User: How does a binder grip a site where greasy leucines and aromatic rings sit among charged side chains and loop backbone that needs hydrogen-bond partners? The target is the sulfurtransferase TusB, from unclassified Gammaproteobacteria, and the binder is a nanobody.

Target sequence: MILHTINKPEKLLSCTELIEDSDLVLLMEDGVYLANDPIPGVVHALSTDVLARGFKILEKQKTKLIDYKEFVGLTCRADKICAWF

Starting nanobody: DVQLVESGGGLVQPGGSLRLSCAASESEFGGYSMAWYRQGPGEQRELVAVIPVGGKAAYADSVKGRFTISRDNAKNMVYLLMSNLRPEDTAVYYCNRYRGEPWGQGTQVTVSS

The predicted pose of the binder on its target:
């Protein structure tokens, strides 16, 4: 199980082919602009980065808002971390 | 109800340019990455370019440096500026949200001398 961190929305095409459905995904910084898109894996977004951009996550999306404490929890669960920045 | 209306296609000579437009409803546009796809004769539909609500666009390798996707969030419009067109760019071009359905009718682009 890999944790993919996505910091830039332009990484969308590069990363989606490498993300498995069981993987964890964290959208952060400008990557939060992808929060309404169909991204493979179990998708999360940093709440501070979402709020800072005034971005609205649509209610029907499964993307979970998390804080930094929960982010640390994801890093502990993953076998490897793959950063897309 | 939900509409994706592509326009701006046509017949153009190799090396020419075209600008495609897409009018999207609020429900297809709001908060999503928007994309252009194309389907050539006898081919599967392929992603050409994607533009998030914010940040930089991404492009398929075959069009990088020649095509530019842009969006106007206030007008719910997406554009594709195509330059230095080649015969292999001949296709029906479709606008949609990234990995979205259903599809519009598309706009035909034909690059031929």
């Amino acid at each position: 199980m890999i944790l993919h961190t996505i910091n830039k929305p332009e990484k969308l095409l590069s990363c989606t082919e490498l993300i498995e459905d069981s993987d964890l995904v964290l959208l952060m910084e400008d990557g939060v602009y992808l929060a309404n898109d169909p991204i493979p894996g179990v998708v999360h977004a940093l709440s501070t980065d979402v709020l800072a951009r005034g971005f609205k996550i649509l209610e029907k999306q499964k993307t979970k808002l998390i804080d930094y404490k929960e982010f640390v929890g994801l890093t502990c669960r993953a076998d490897k971390i793959c950063a897309w920045f | 109800d939900v509409q994706l209306v592509e326009s701006g296609g046509g017949l153009v000579q190799p090396g020419g340019s075209l600008r495609l437009s897409c009018a999207a409803s609020e429900s297809e546009f709001g908060g999503y990455s928007m994309a252009w796809y194309r389907q050539g004769p006898g081919e599967q539909r392929e992603l050409v370019a994607v533009i998030p609500v914010g940040g930089k666009a991404a492009y398929a390798d075959s069009v990088k440096g020649r095509f530019t996707i842009s969006r106007d969030n206030a007008k719910n419009m997406v554009y594709l500026l195509m330059s230095n067109l080649r015969p292999e760019d001949t296709a029906v071009y479709y606008c949609n949200r990234y990995r979205g359905e259903p599809w519009g009718q598309g706009t035909q682009v034909t690059v031929s001398s």

Model: It has to cover the nonpolar patches while satisfying the polar groups beside them. All structures and outcomes here are model predictions, so experiments might show something different. Numbering is sequential along each chain, with no antibody scheme. Each step tests a mutation on the incumbent, the best design so far.

User: What does P52F do in CDR2?

Model: Computed binding goes up, making this the incumbent. Phe52 keeps proline's contacts with target Pro9 and Leu34 and adds Glu10, probably because the ring covers more surface. Binder Lys56 also gains a salt bridge to target Glu10, though binder Leu47 and Ala58 leave target Leu13.

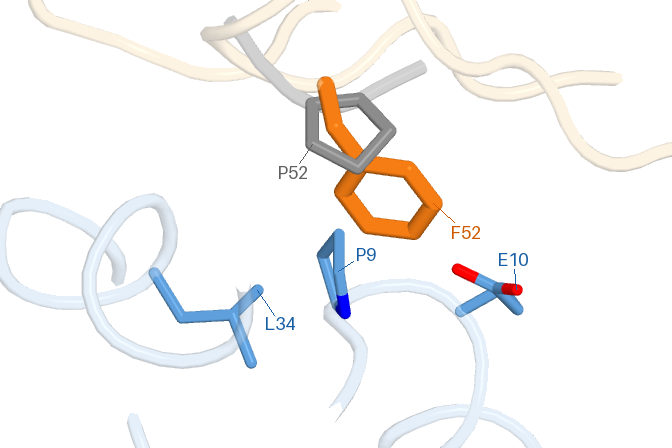
P52F beside target Pro9, Glu10 and Leu34, with the old side chain gray, the new one orange and target residues blue. The close-ups each come from a single predicted structure, whose polar contacts are dashed; the text counts only contacts that most of the models share.

User: And G31I, in CDR1?

Model: It is inferior by the score, so glycine stays. Ile31 lies against target Leu58 but lacks glycine's backbone hydrogen bond to target Asn36. Binder Glu28 trades its contact with that leucine for a salt bridge to target Lys56. The lost hydrogen bond may outweigh the gains.

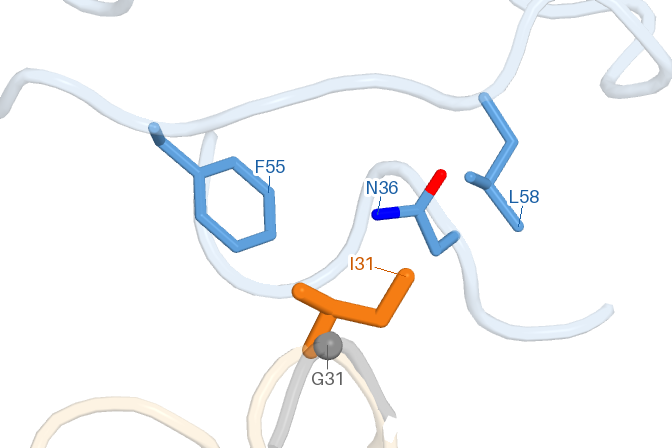
G31I with target Asn36, Phe55 and Leu58.

User: What about Y32S next door?

Model: Computed binding drops sharply, and tyrosine is retained. Both side chains only graze target Asn36, Asp37 and Leu58 here, so direct contacts explain little. Binder Arg97 loses its hydrogen bond to the backbone of target Asn36, which suggests an indirect effect.

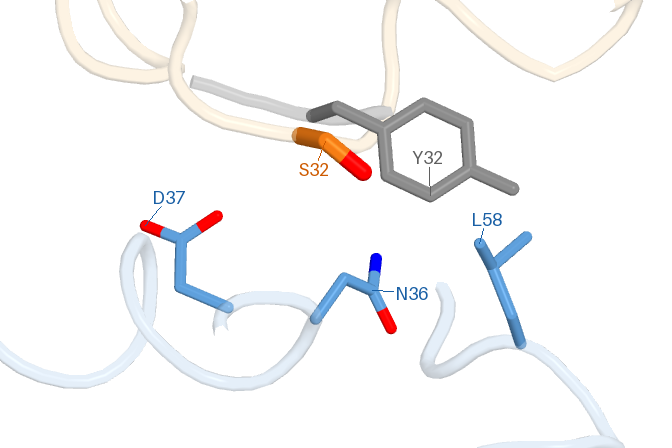
Y32S with target Asn36, Asp37 and Leu58.

User: How does F52M compare?

Model: It is far inferior by the score, and Phe52 remains. Methionine keeps the ring's partners and even adds target Leu12. However, binder Lys56 loses its salt bridge, and binder Arg99 its hydrogen bond to the backbone of target Pro38. A flexible chain may seat the binder less well than a flat ring.

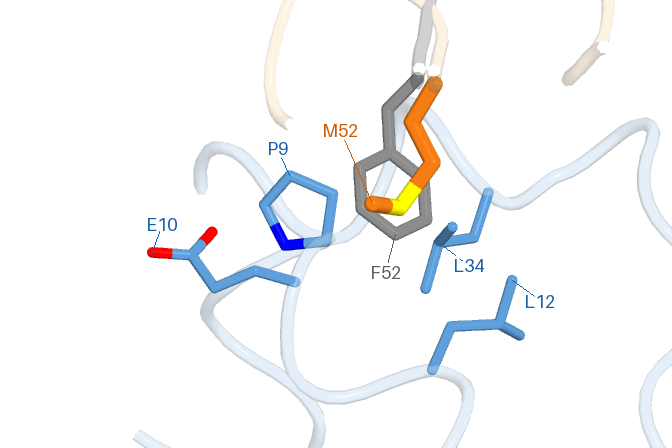
F52M with target Pro9, Glu10, Leu12 and Leu34.

User: What happens with V53A in CDR2?

Model: Computed binding rises, and Ala53 joins the incumbent. Alanine touches target Tyr33 and Phe55 just as valine does. With the partners unchanged, a plausible reading is that one methyl group fits more comfortably against these rings.

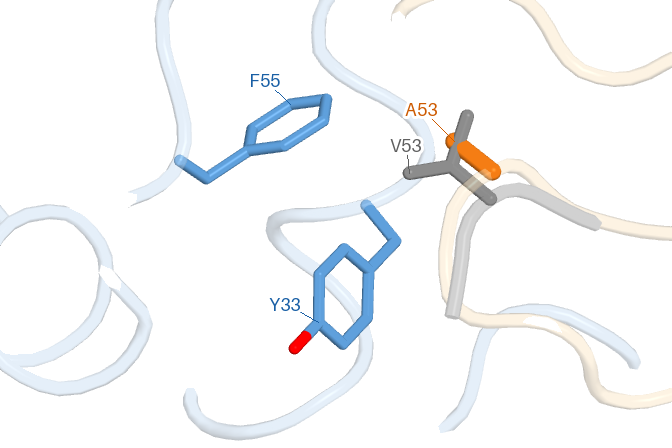
V53A with target Tyr33 and Phe55.

User: And A53L at the same spot?

Model: The result is far inferior by the score, so alanine holds. Leucine meets the same two rings, but binder Glu28 comes away from target Leu58 and binder Tyr98 from target Leu13, which binder Leu47 now touches. The extra bulk may be shifting the binder.

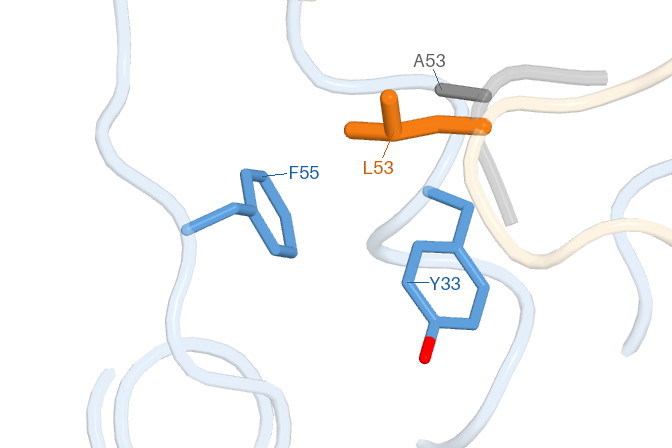
A53L with target Tyr33 and Phe55.

User: What does G31T do?

Model: Computed binding is essentially level, and the incumbent keeps glycine. Thr31 preserves the backbone hydrogen bond to target Asn36 without adding a steady contact. The position evidently tolerates a branched side chain.

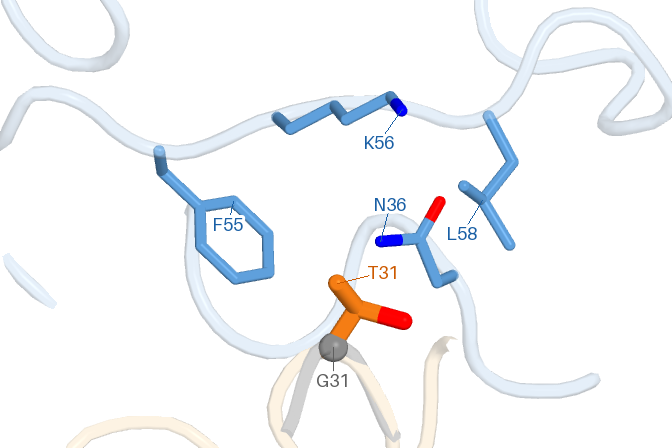
G31T with target Asn36, Phe55, Lys56 and Leu58.

User: How about Y98I in CDR3?

Model: Computed binding goes down, so Tyr98 stays. Tyrosine spans target Leu12 and Leu13, whereas isoleucine holds only Leu12. Binder Leu47 picks up Leu13, but binder Ala53 loses target Tyr33. Isoleucine is hydrophobic enough, yet seems too short to cover both leucines.

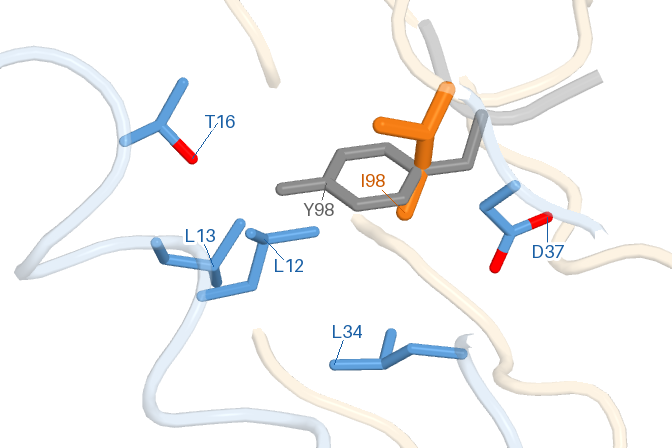
Y98I with target Leu12, Leu13, Thr16, Leu34 and Asp37.

User: What comes of G31Y?

Model: It is superior by the score and becomes the incumbent. Tyr31 keeps the backbone hydrogen bond to target Asn36 and rests against target Phe55, Lys56 and Leu58. Binder Glu28 gains a salt bridge to that lysine, while binder Val50 eases off target Leu13. Adding nonpolar contact while keeping the hydrogen bond probably accounts for the gain.

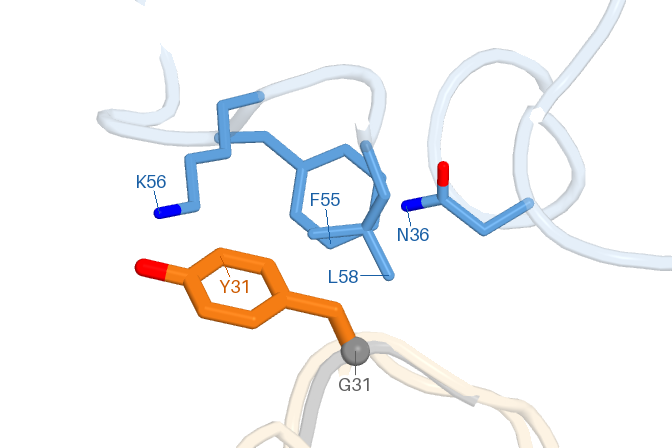
G31Y with target Asn36, Phe55, Lys56 and Leu58.

User: What about K56R in the binder's CDR2?

Model: It ties by the score, and lysine is kept. Arginine retains the salt bridge to target Glu10, adds another to target Asp30 and touches target Pro9. Meanwhile target Leu13 loses binder Tyr98 and gains binder Leu47 and Ala58. These changes may cancel, and exposed salt bridges often contribute little because water competes for the charges.

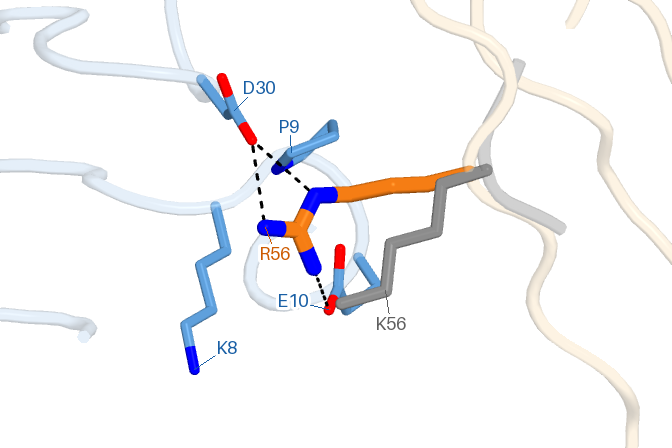
K56R with target Lys8, Pro9, Glu10 and Asp30.

User: And Y98F?

Model: Computed binding barely moves, leaving tyrosine in place. Phe98 still covers target Leu12 and Leu13 and also reaches target Leu34. Taken with the isoleucine result, this suggests that the ring matters and the hydroxyl is dispensable.

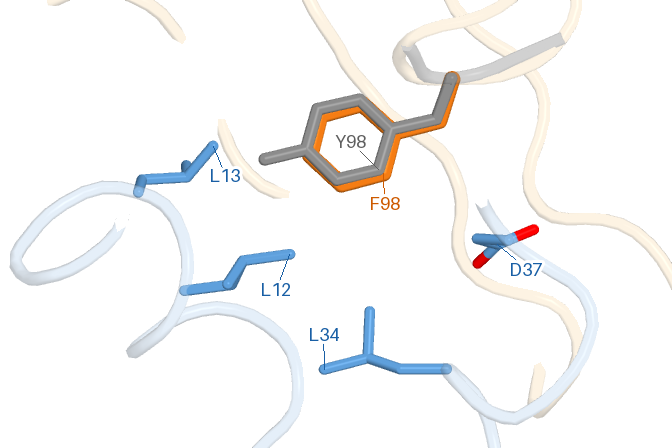
Y98F with target Leu12, Leu13, Leu34 and Asp37.

User: What does R99Y do in CDR3?

Model: It is inferior by the score, so Arg99 remains. Arginine lies against target Pro38 and hydrogen-bonds to its backbone. Tyrosine gives up that bond for one to target Thr16, and touches target Leu12, Pro38, Ile39 and Pro40. The wider contact apparently cannot replace the backbone bond, or perhaps the positive charge.

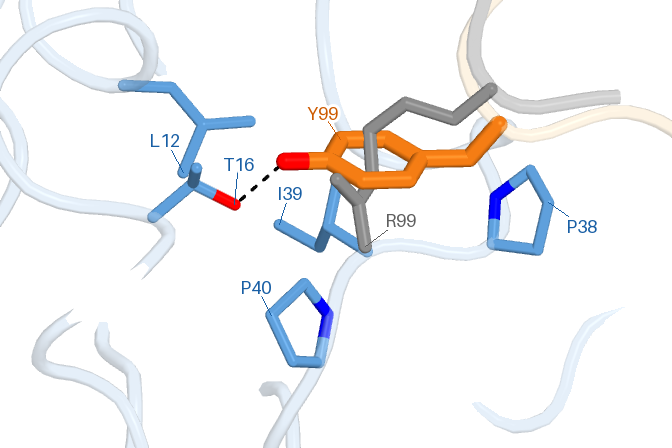
R99Y with target Leu12, Thr16, Pro38, Ile39 and Pro40.

User: How does F52Y fare?

Model: The two are comparable by the score, and phenylalanine stays. Tyr52 contacts the same target Pro9, Glu10 and Leu34, and binder Tyr98 also reaches that leucine. The hydroxyl finds no steady hydrogen-bond partner on the target, so the shared ring probably does the work.

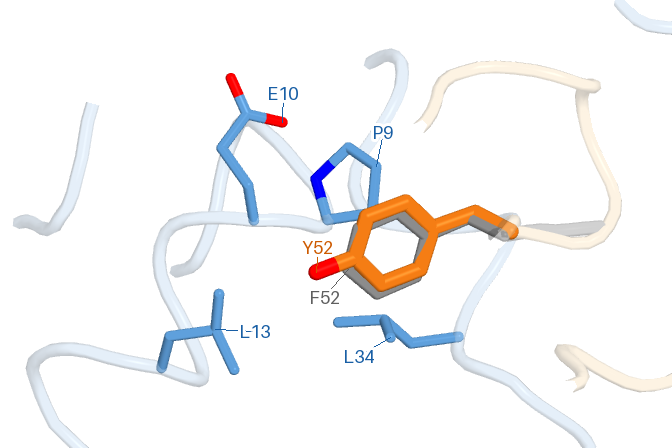
F52Y with target Pro9, Glu10, Leu13 and Leu34.

User: What about Y31V?

Model: Computed binding holds about steady, and Tyr31 is retained. Valine loses target Lys56 but touches target Asn36, Phe55 and Leu58, while binder Val50 returns to target Leu13. Unlike isoleucine earlier, it keeps the backbone hydrogen bond to Asn36. A ring therefore seems optional here.

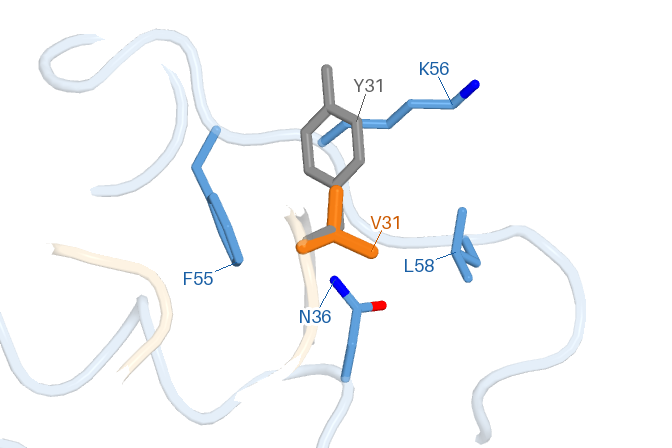
Y31V with target Asn36, Phe55, Lys56 and Leu58.

User: And V50T in CDR2?

Model: Computed binding falls, so valine stays. Either residue only brushes target Leu13. Binder Phe52 gains contact with that leucine, but binder Glu28 loses its salt bridge and binder Arg99 its bond to the target backbone. Swapping a methyl for a hydroxyl may disturb the binder's seating, though the local contacts do not show how.

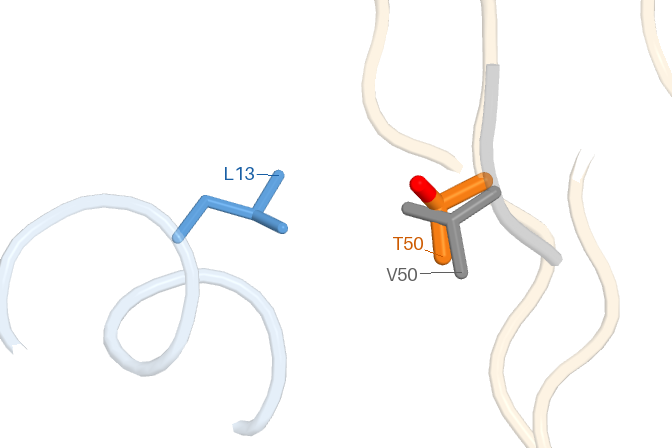
V50T with target Leu13.

User: What happens with Y32V?

Model: It is about even by the score, and the incumbent keeps tyrosine. Tyr32 now lies against target Asn36 and Leu58 and hydrogen-bonds to target Lys60, whereas valine only skims Asn36, Asp37 and Leu58. Those tyrosine contacts thus appear expendable. Valine may supply nonpolar bulk that serine lacks, although serine was tested on an earlier incumbent.

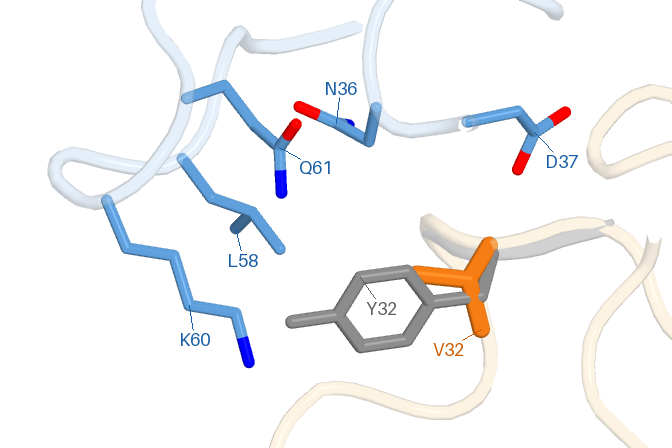
Y32V with target Asn36, Asp37, Leu58, Lys60 and Gln61.

User: What does E26D do in CDR1?

Model: Computed binding is practically unchanged, and Glu26 stays. Glutamate hardly reaches target Lys60, and the shorter aspartate has no steady target contact. Binder Glu28 also loses its salt bridge to target Lys56, suggesting that this pairing contributes little.

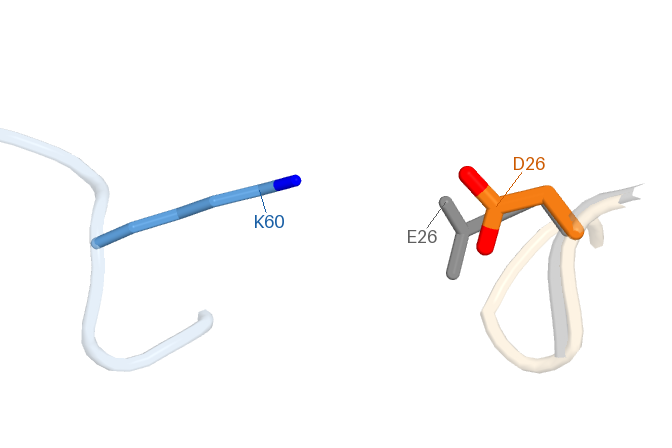
E26D with target Lys60.

User: Which design comes out best overall?

Model: The one carrying P52F, V53A and G31Y. It is far superior to the start by the score, and its interface is predicted with confidence.

Final nanobody: DVQLVESGGGLVQPGGSLRLSCAASESEFGYYSMAWYRQGPGEQRELVAVIFAGGKAAYADSVKGRFTISRDNAKNMVYLLMSNLRPEDTAVYYCNRYRGEPWGQGTQVTVSS

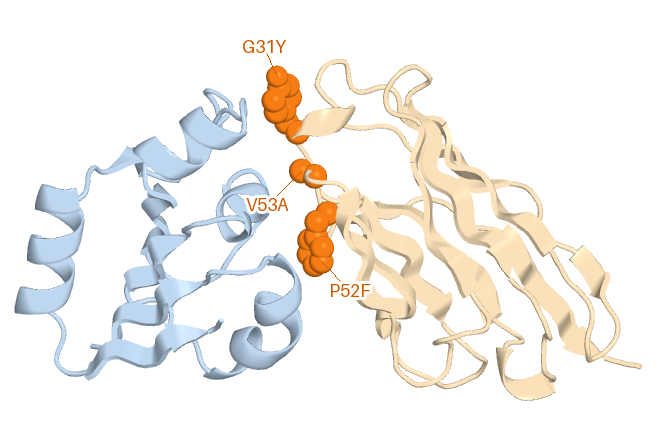
The whole final complex, with the target pale blue, the binder pale orange and the side chains that differ from the start as orange spheres.

User: So what does this target want from a binder?

Model: The predictions favor aromatic rings, phenylalanine or tyrosine, at binder position 52 against target Pro9, Glu10 and Leu34, and at binder position 98 across target Leu12 and Leu13. Binder position 53 does best with a small alanine against target Tyr33 and Phe55. At binder position 31, tyrosine or valine covers target Phe55 and Leu58 while preserving the backbone bond to target Asn36.

Polar anchors surround these patches. Binder Arg99 bonds to the backbone of target Pro38, and binder position 56 offers lysine or arginine to target Glu10. Binder Ser33 and Arg97 hydrogen-bond to target Asp37 and the Asn36 backbone respectively, though neither is varied here.

In the binder, the predictions argue against methionine at 52, bulk at 53, isoleucine at 31 or 98, serine at 32, threonine at 50 and tyrosine at 99. Above all, they disfavor buying extra contact at the cost of a hydrogen bond to the target's Asn36 to Pro38 loop.